# Substitutions in a nanobody designed against a putative quinol monooxygenase

The nanobody covered a mostly helical surface of a putative quinol monooxygenase from Thermodesulfobacteriota, together with a short stretch of strand and part of a loop. All structures and binding outcomes described here were computed, and none was measured.

Target sequence: MNNNLVFTVQFDIKPEYISIFEKSLLHILNNMSAEDTFVSCYLDKNLSNETRYILYEIWNEPSVEAFIENQGSKEYRTEFNENIDNWTSSEKKVTMLAPVQEWHK

Starting nanobody: EVQLVESGGGLVQAGGSLRLSCAASGFTVRDSIAYWYRQAPGKEREWVAAIYSDGELEYADSVKGRFTISRDNSKNTVYLQMNSLKPEDTAVYYCNVNVRASSGRLVGYWGQGTQVTVSS

This is the structural model for those sequences.
């Protein structure tokens, strides 16, 4: 019941689409950060391959199925979802994670 | 300590005006990316307006021409001027401000919201 849903999403973006991808992605991320079950998200680029973006997401959702049901139909996700396949150089990669431990200073 | 505090909400008749304020403490709004969002009962929180770090402005179609977002760096405050208010503008209004942290990331902060009620 208390476990957060934790996962990463990796996007590999064609260079000519980076600007529109970043704008569209930030629109989603801003909206999702206001959701009641949102906990945190880090967006980073790979230093050795600056066309590769990695999100680390934490949600207070009980399961992947609950997340998809509750968040997947959000109107603000539609435009990104319809276009993302055109912008990527490879299929996005989603990796589900189990939380273990965190430290903060 | 970081805080965003919205104020200026209230009850107003249709056709009226309100100015919302979003006062920041613990960080500067200079060069930030700031947004206003709103959430009506039973609805998703929806984007309303943005002011970008370079001063560019953007508005949702539903508020274009009626609402104006602005930033006053000397008062460390973001504003939403709402004119020609309609009953469908009734919602809790939230500000969201994104600033570059020492980590190099933009960090987004939310206020607690201020209620706007527009009666017909």
């Amino acid at each position: 019941m208390n476990n957060n849903l934790v996962f990463t999403v990796q996007f590999d973006i064609k260079p000519e689409y980076i600007s529109i991808f970043e704008k569209s992605l930030l629109h989603i991320l801003n909206n999702m950060s206001a959701e009641d079950t949102f906990v945190s998200c880090y967006l980073d680029k790979n230093l050795s391959n600056e066309t590769r973006y990695i999100l680390y997401e934490i949600w207070n959702e009980p399961s992947v199925e609950a997340f998809i049901e509750n968040q997947g139909s959000k109107e603000y996700r539609t435009e990104f979802n319809e276009n993302i396949d055109n912008w990527t150089s490879s299929e996005k990669k989603v990796t589900m994670l189990a939380p273990v431990q965190e430290w903060h200073k | 300590e970081v805080q965003l505090v919205e104020s200026g909400g209230g009850l107003v008749q249709a056709g009226g005006s309100l100015r919302l304020s979003c006062a920041a403490s613990g960080f500067t709004v200079r060069d930030s990316i700031a947004y206003w969002y709103r959430q009506a009962p039973g609805k998703e929180r929806e984007w309303v307006a943005a002011i970008y770090s370079d001063g560019e402005l953007e508005y949702a179609d539903s508020v274009k021409g009626r609402f104006t977002i602005s930033r006053d760096n000397s008062k460390n405050t973001v504003y939403l001027q709402m004119n020609s208010l309609k009953p469908e503008d009734t919602a809790v209004y939230y500000c969201n401000v994104n600033v570059r942290a020492s980590s190099g990331r933009l960090v987004g902060y939310w206020g607690q919201g201020t209620q706007v009620t527009v009666s017909s």

Numbering ran sequentially along each chain, not by an antibody scheme. Residues belong to the binder unless identified as the target's. Each mutant was built on and compared with the current lead, initially the starting nanobody.

## 1. N96L

N96 in CDR3 only grazed target N30. Its replacement by leucine was predicted to stabilize the complex, and the mutant became the current lead. L96 packed against target N30, and framework Y37 gained a hydrogen bond to the same residue. Leucine's shape and nonpolar surface probably suited the space beside that side chain.

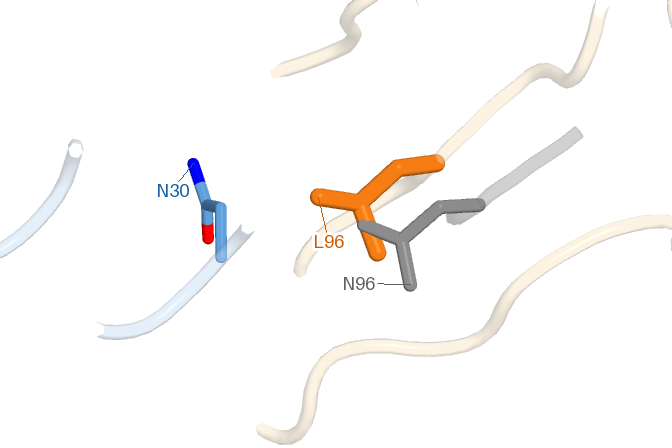
N96L is shown with the old side chain in gray, the new one in orange and target N30 in blue. Only one of the repeated predictions is pictured each time, with dashes for its possible hydrogen bonds; only those that persist from model to model count as bonds in the text.

## 2. R105Q

R105 in CDR3 lay against target Y42 and formed a salt bridge with target D44. Glutamine here was predicted to destabilize the complex and was not retained. Q105 kept the Y42 contact but no longer engaged D44, the likely cause. Elsewhere, new polar contacts formed, including a salt bridge from E56 to target K23, while E58 lost its bridge to that lysine and R45 left target A34.

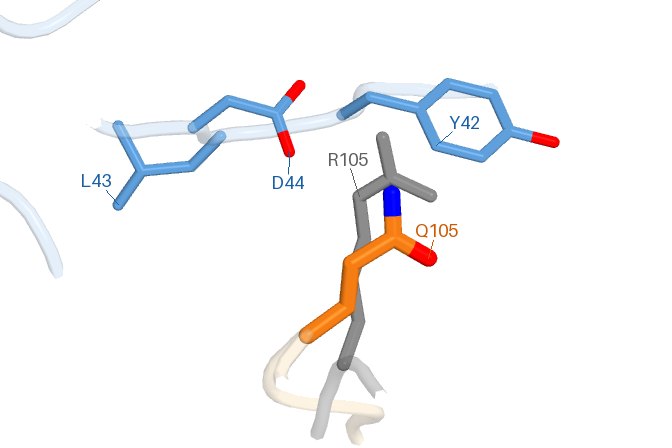
R105Q is shown beside target Y42, L43 and D44.

## 3. Y35F+Y52N+E58L+L96M

Y35 in CDR1 and L96 both rested on target N30, with Y35 also hydrogen-bonding to it. In CDR2, Y52 brushed target K23 and E58 formed a salt bridge with it. Together, the four substitutions were predicted to destabilize the complex severely, and the current lead stood. No reliable binding arrangement emerged. Removing both the Y35 hydroxyl and the E58 charge may have contributed, but no single substitution could be blamed.

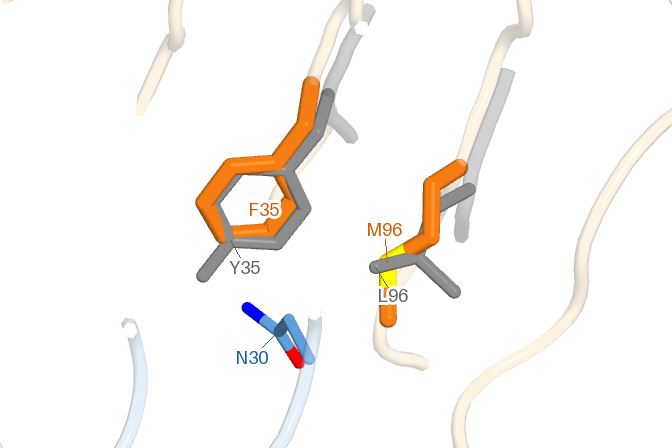
Y35F and L96M are shown with target N30.

## 4. A34M+Y35W+D54S+E58D

Binder A34 (CDR1) and D54 (CDR2) had no persistent target contact, whereas Y35 packed and hydrogen-bonded with target N30, and E58 paired with target K23. The combination was predicted to stabilize the complex, and all four substitutions were carried forward. W35 lay against target L26 and H27, D58 preserved the salt bridge, and M34 and S54 made no lasting contact. The broad indole ring plausibly covered the helix better, although this mutant alone could not apportion the gain.

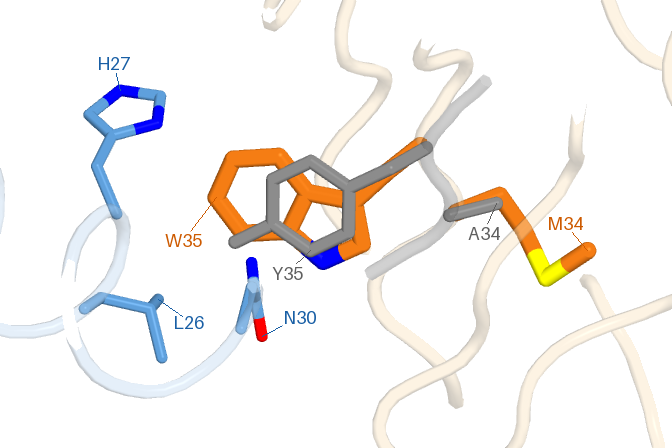
Y35W and A34M are shown with target L26, H27 and N30.

## 5. L96T

L96, which packed against target N30, was changed to threonine. Strong destabilization was predicted, and leucine stayed. The mutant could not be placed confidently on the target. Threonine is short, polar and branched at the β-carbon, and probably could not reproduce leucine's packing.

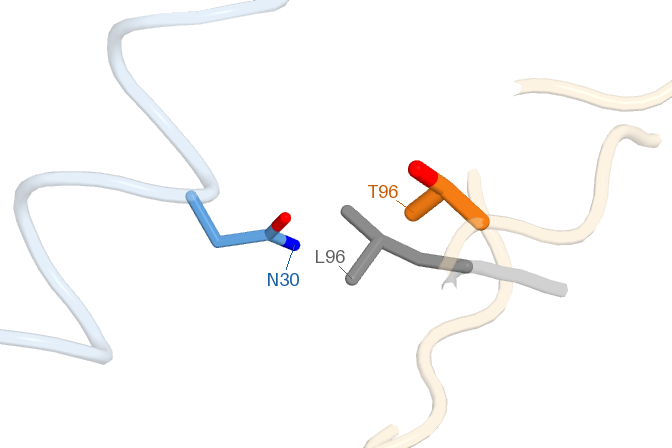
L96T is shown beside target N30.

## 6. Y52D

Aspartate replaced Y52, which made only glancing contact with target K23. The substitution was predicted to destabilize the complex and was dropped. D52 formed no steady contact, despite a charge complementary to the lysine. The aromatic ring may have supported neighboring binder side chains, but the contacts did not establish a cause.

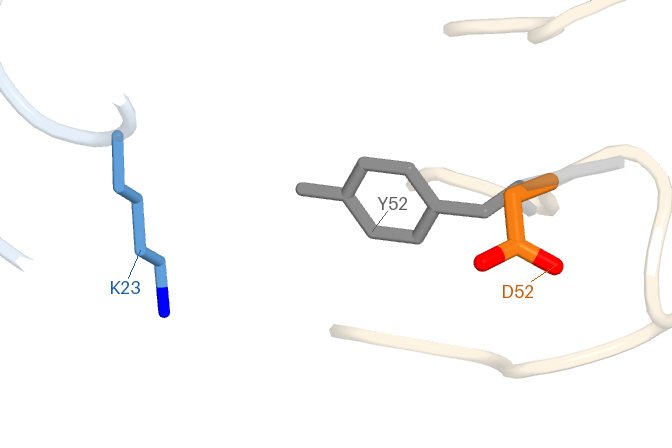
Y52D is shown with target K23.

## 7. L96N

This mutant returned L96, seated against target N30, to the original asparagine. It was predicted to destabilize the complex greatly, leaving the current lead in place. N96 did hydrogen-bond to target N30, but that bond apparently could not replace nonpolar packing, perhaps because burying an amide costs it its interactions with water.

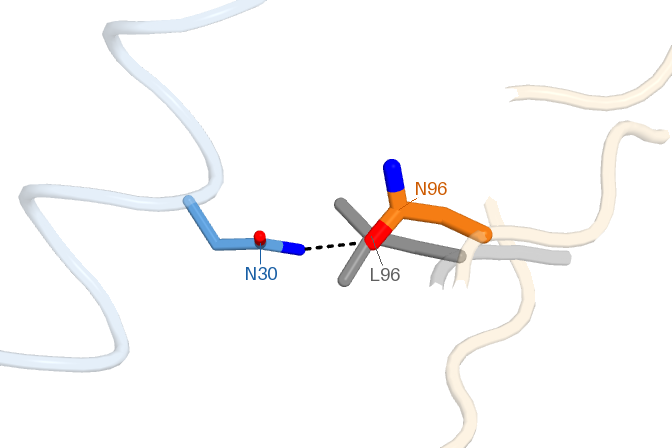
L96N is shown next to target N30.

## 8. W35Y

W35, which covered target L26 and H27, was reverted to tyrosine. The reversion was predicted to destabilize the complex, so tryptophan remained. Y35 merely skimmed target L26 and N30, and framework W47 lost its packing against target H27. This isolated one substitution from mutant 4 and suggested that the larger ring had contributed to that gain.

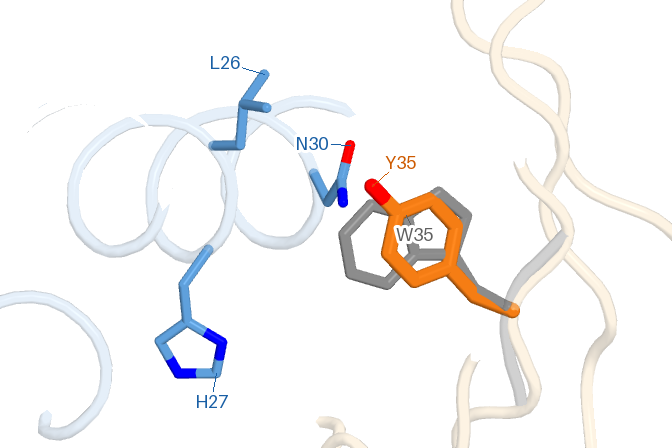
W35Y is shown with target L26, H27 and N30.

## 9. Y52V

Y52, at the fringe of target K23, was exchanged for valine. The prediction was a large destabilization, and the mutant was set aside. V52 had no persistent target contact, and both W35 and W47 lost their packing against target H27. Tyrosine may therefore have acted indirectly, by helping to position the tryptophans.

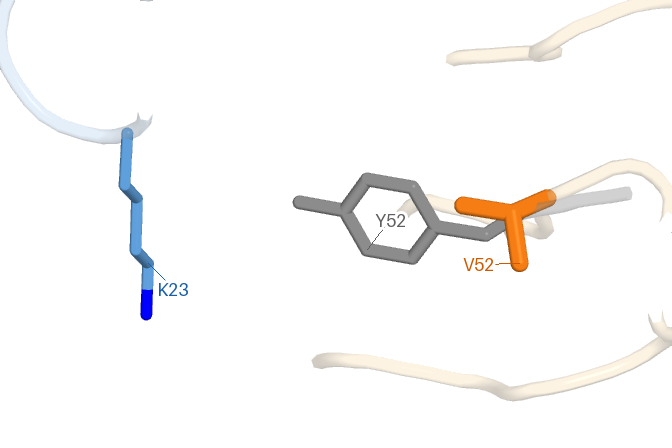
Y52V is shown with target K23.

## 10. R105Y

Tyrosine replaced R105, which rested on target Y42 and formed a salt bridge with target D44. Predicted stability was essentially unchanged, and the current lead kept arginine. Y105 packed against both target residues and hydrogen-bonded to D44. A neutral side chain that reached the aspartate could apparently stand in for the charged one.

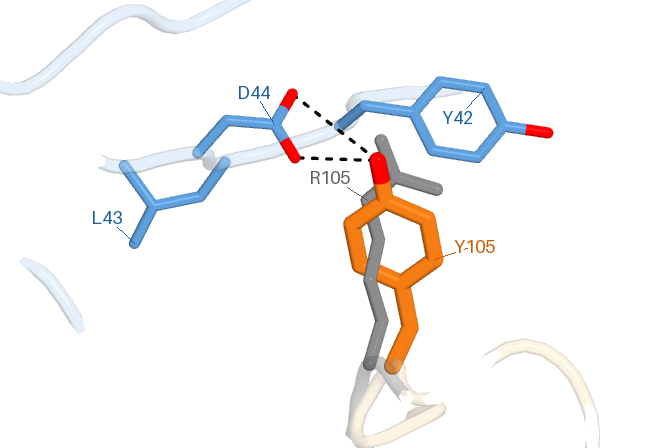
R105Y is shown beside target Y42, L43 and D44.

## 11. D58W

D58, the salt-bridge partner of target K23, was changed to tryptophan. This was predicted to destabilize the complex and was not adopted. W58 lay against target S19, I20 and K23, and I33, W35 and Y37 gained packing along the helix. However, the salt bridge disappeared, Y37 lost its packing on target N30, and framework E44 lost contact with target K74 and its hydrogen bond to the target Y76 backbone. The bulky ring probably shifted the binder away from more useful interactions.

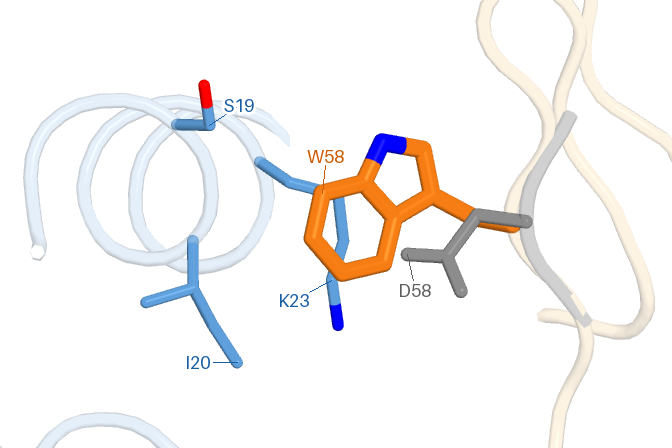
D58W is shown with target S19, I20 and K23, with the old binder superimposed on the new pose.

## 12. V99Y

V99 in CDR3, which had no steady target contact, was replaced by tyrosine. The mutant was predicted to stabilize the complex and became the current lead. Y99 made no lasting contact either, but R105 gained a hydrogen bond to the backbone of target L43. The benefit may have come from a change in how the CDR3 loop was held.

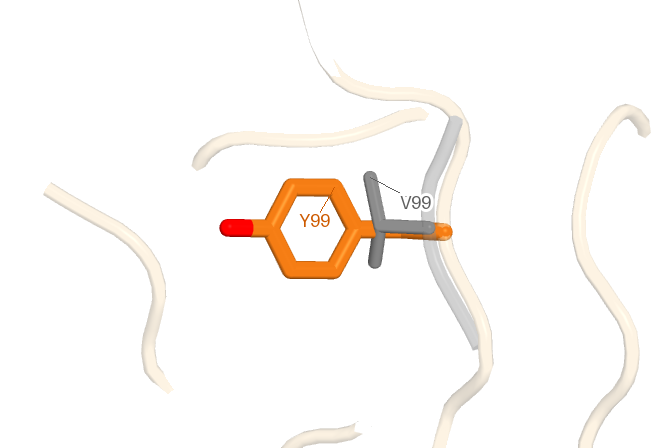
V99Y is shown with no target residue near enough to be drawn.

## 13. L96I

L96, in contact with target N30, was exchanged for its isomer isoleucine. The complex was predicted to be strongly destabilized, and leucine was kept. I96 scarcely reached target N30. Y37 and Y52 gained helix contacts, but W35 lost its packing on target H27, E44 its packing on target Y76, and R105 its bond to target L43. Hydrophobicity alone thus seemed insufficient, and β-branching probably fitted this site poorly.

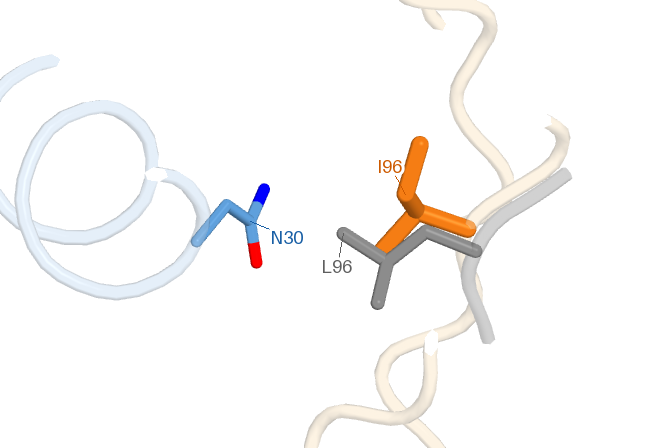
L96I is shown beside target N30.

## 14. R105Y

Tyrosine again replaced R105, which now bonded to the target L43 backbone as well as engaging target Y42 and D44. The substitution was predicted neither to stabilize nor to destabilize the complex appreciably, and arginine stayed. Y105 lacked the backbone bond but packed against target Y42 and D44 and hydrogen-bonded to the latter, which presumably compensated.

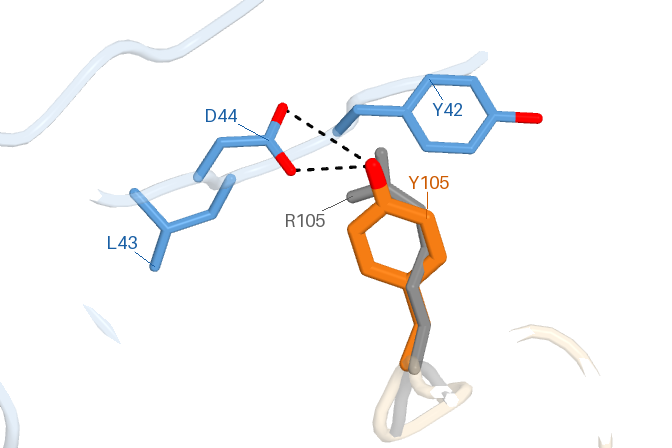
R105Y is shown with target Y42, L43 and D44.

## 15. L96M

Methionine was substituted for L96, which lay against target N30. Little change in stability was predicted, and the current lead was retained. M96 preserved the packing, probably because it is, like leucine, nonpolar and unbranched at the β-carbon. This made L96M alone an unlikely explanation for mutant 3, although the background differed.

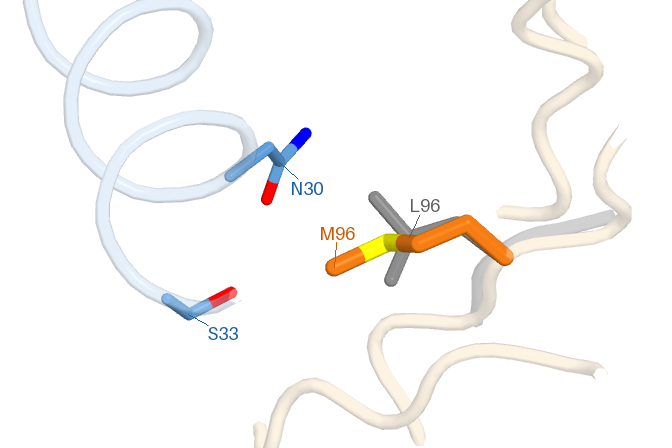
L96M is shown with target N30 and S33.

## 16. W35Y

W35, still resting on target L26 and H27, was reverted to tyrosine with Y99 now present. Destabilization was again predicted, and the reversion was discarded. Y35 only brushed target L26 and N30, while target H27 lost its hydrogen bond with Y37 and its packing with W47. The indole appeared to help organize the contacts around that histidine.

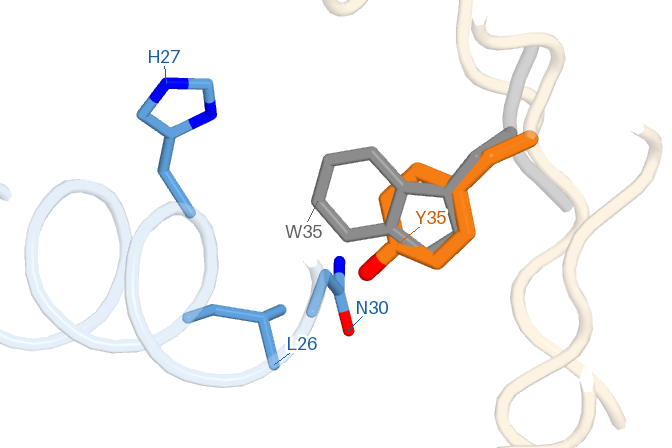
W35Y is shown beside target L26, H27 and N30.

## 17. I33Y

I33 in CDR1 lightly touched target L26. Tyrosine in its place was predicted to destabilize the complex and was not carried forward. Y33 packed more fully against target L26, so the contacts did not explain the loss.

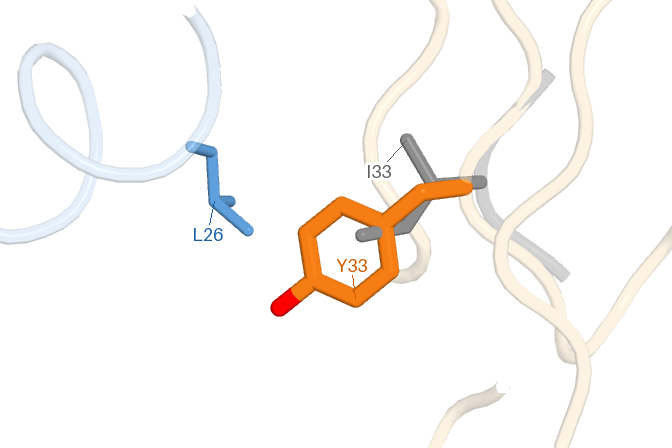
I33Y is shown with target L26.

## 18. Y52M+D58L+L96D+N98Y

In the current lead, Y52 and D58 only grazed target K23, L96 packed against target N30, and N98 in CDR3 skimmed target L26 and N30. The four substitutions were predicted to destabilize the complex severely, and none was kept. No dependable pose was obtained. Placing a charge at position 96 and removing the ring at 52 were plausible causes, given the single mutants, but their effects could not be separated.

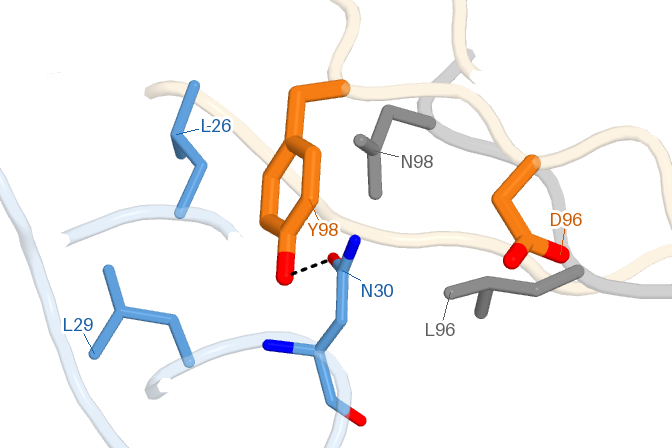
N98Y and L96D are shown with target L26, L29 and N30.

## The final design and the target's preferences

The best design was mutant 12, which carried A34M+Y35W+D54S+E58D+N96L+V99Y. Its interface was modelled with confidence, and its complex was predicted to be far more stable than that of the starting nanobody.

Final nanobody: EVQLVESGGGLVQAGGSLRLSCAASGFTVRDSIMWWYRQAPGKEREWVAAIYSSGELDYADSVKGRFTISRDNSKNTVYLQMNSLKPEDTAVYYCLVNYRASSGRLVGYWGQGTQVTVSS

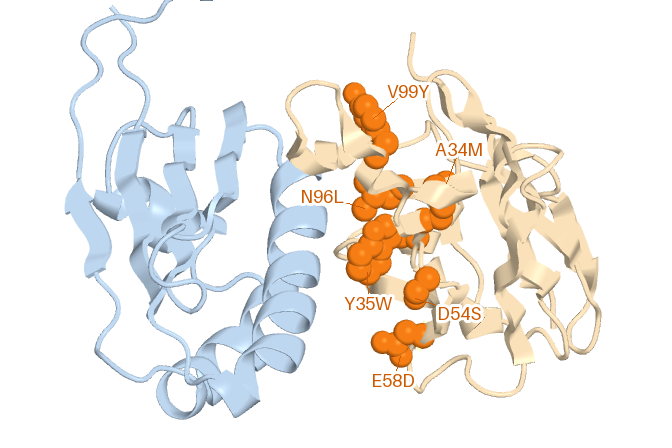
The whole final complex is shown with the target in pale blue, the binder in pale orange and the side chains that differ from the start as orange spheres.

The predictions favored a binder that fitted closely against the target helix bearing L26, H27 and N30. Position 96 needed a nonpolar side chain without β-branching, leucine or methionine, against target N30. Position 35 did better with tryptophan than with tyrosine over target L26 and H27. On the strand, position 105 accepted arginine or tyrosine, each able to lie on target Y42 while making a polar interaction with target D44. Tyrosines at 52 and 99 were also favored, probably as indirect supports.

Framework residues completed the modelled interface, although none was tested by substitution. Y37 hydrogen-bonded to target H27 and N30, W47 lay on target H27, R45 met target A34, and W110 engaged target N30, S33 and A34. E44 lay along target K74 to Y76 and bonded to the backbone there, despite the like charge of target E75 nearby.

The predictions argued against asparagine, threonine or isoleucine at 96, aspartate or valine at 52, and glutamine at 105. They also disfavored tyrosine at 33 and tryptophan at 58, where added bulk made new contacts yet lowered the computed stability of the complex.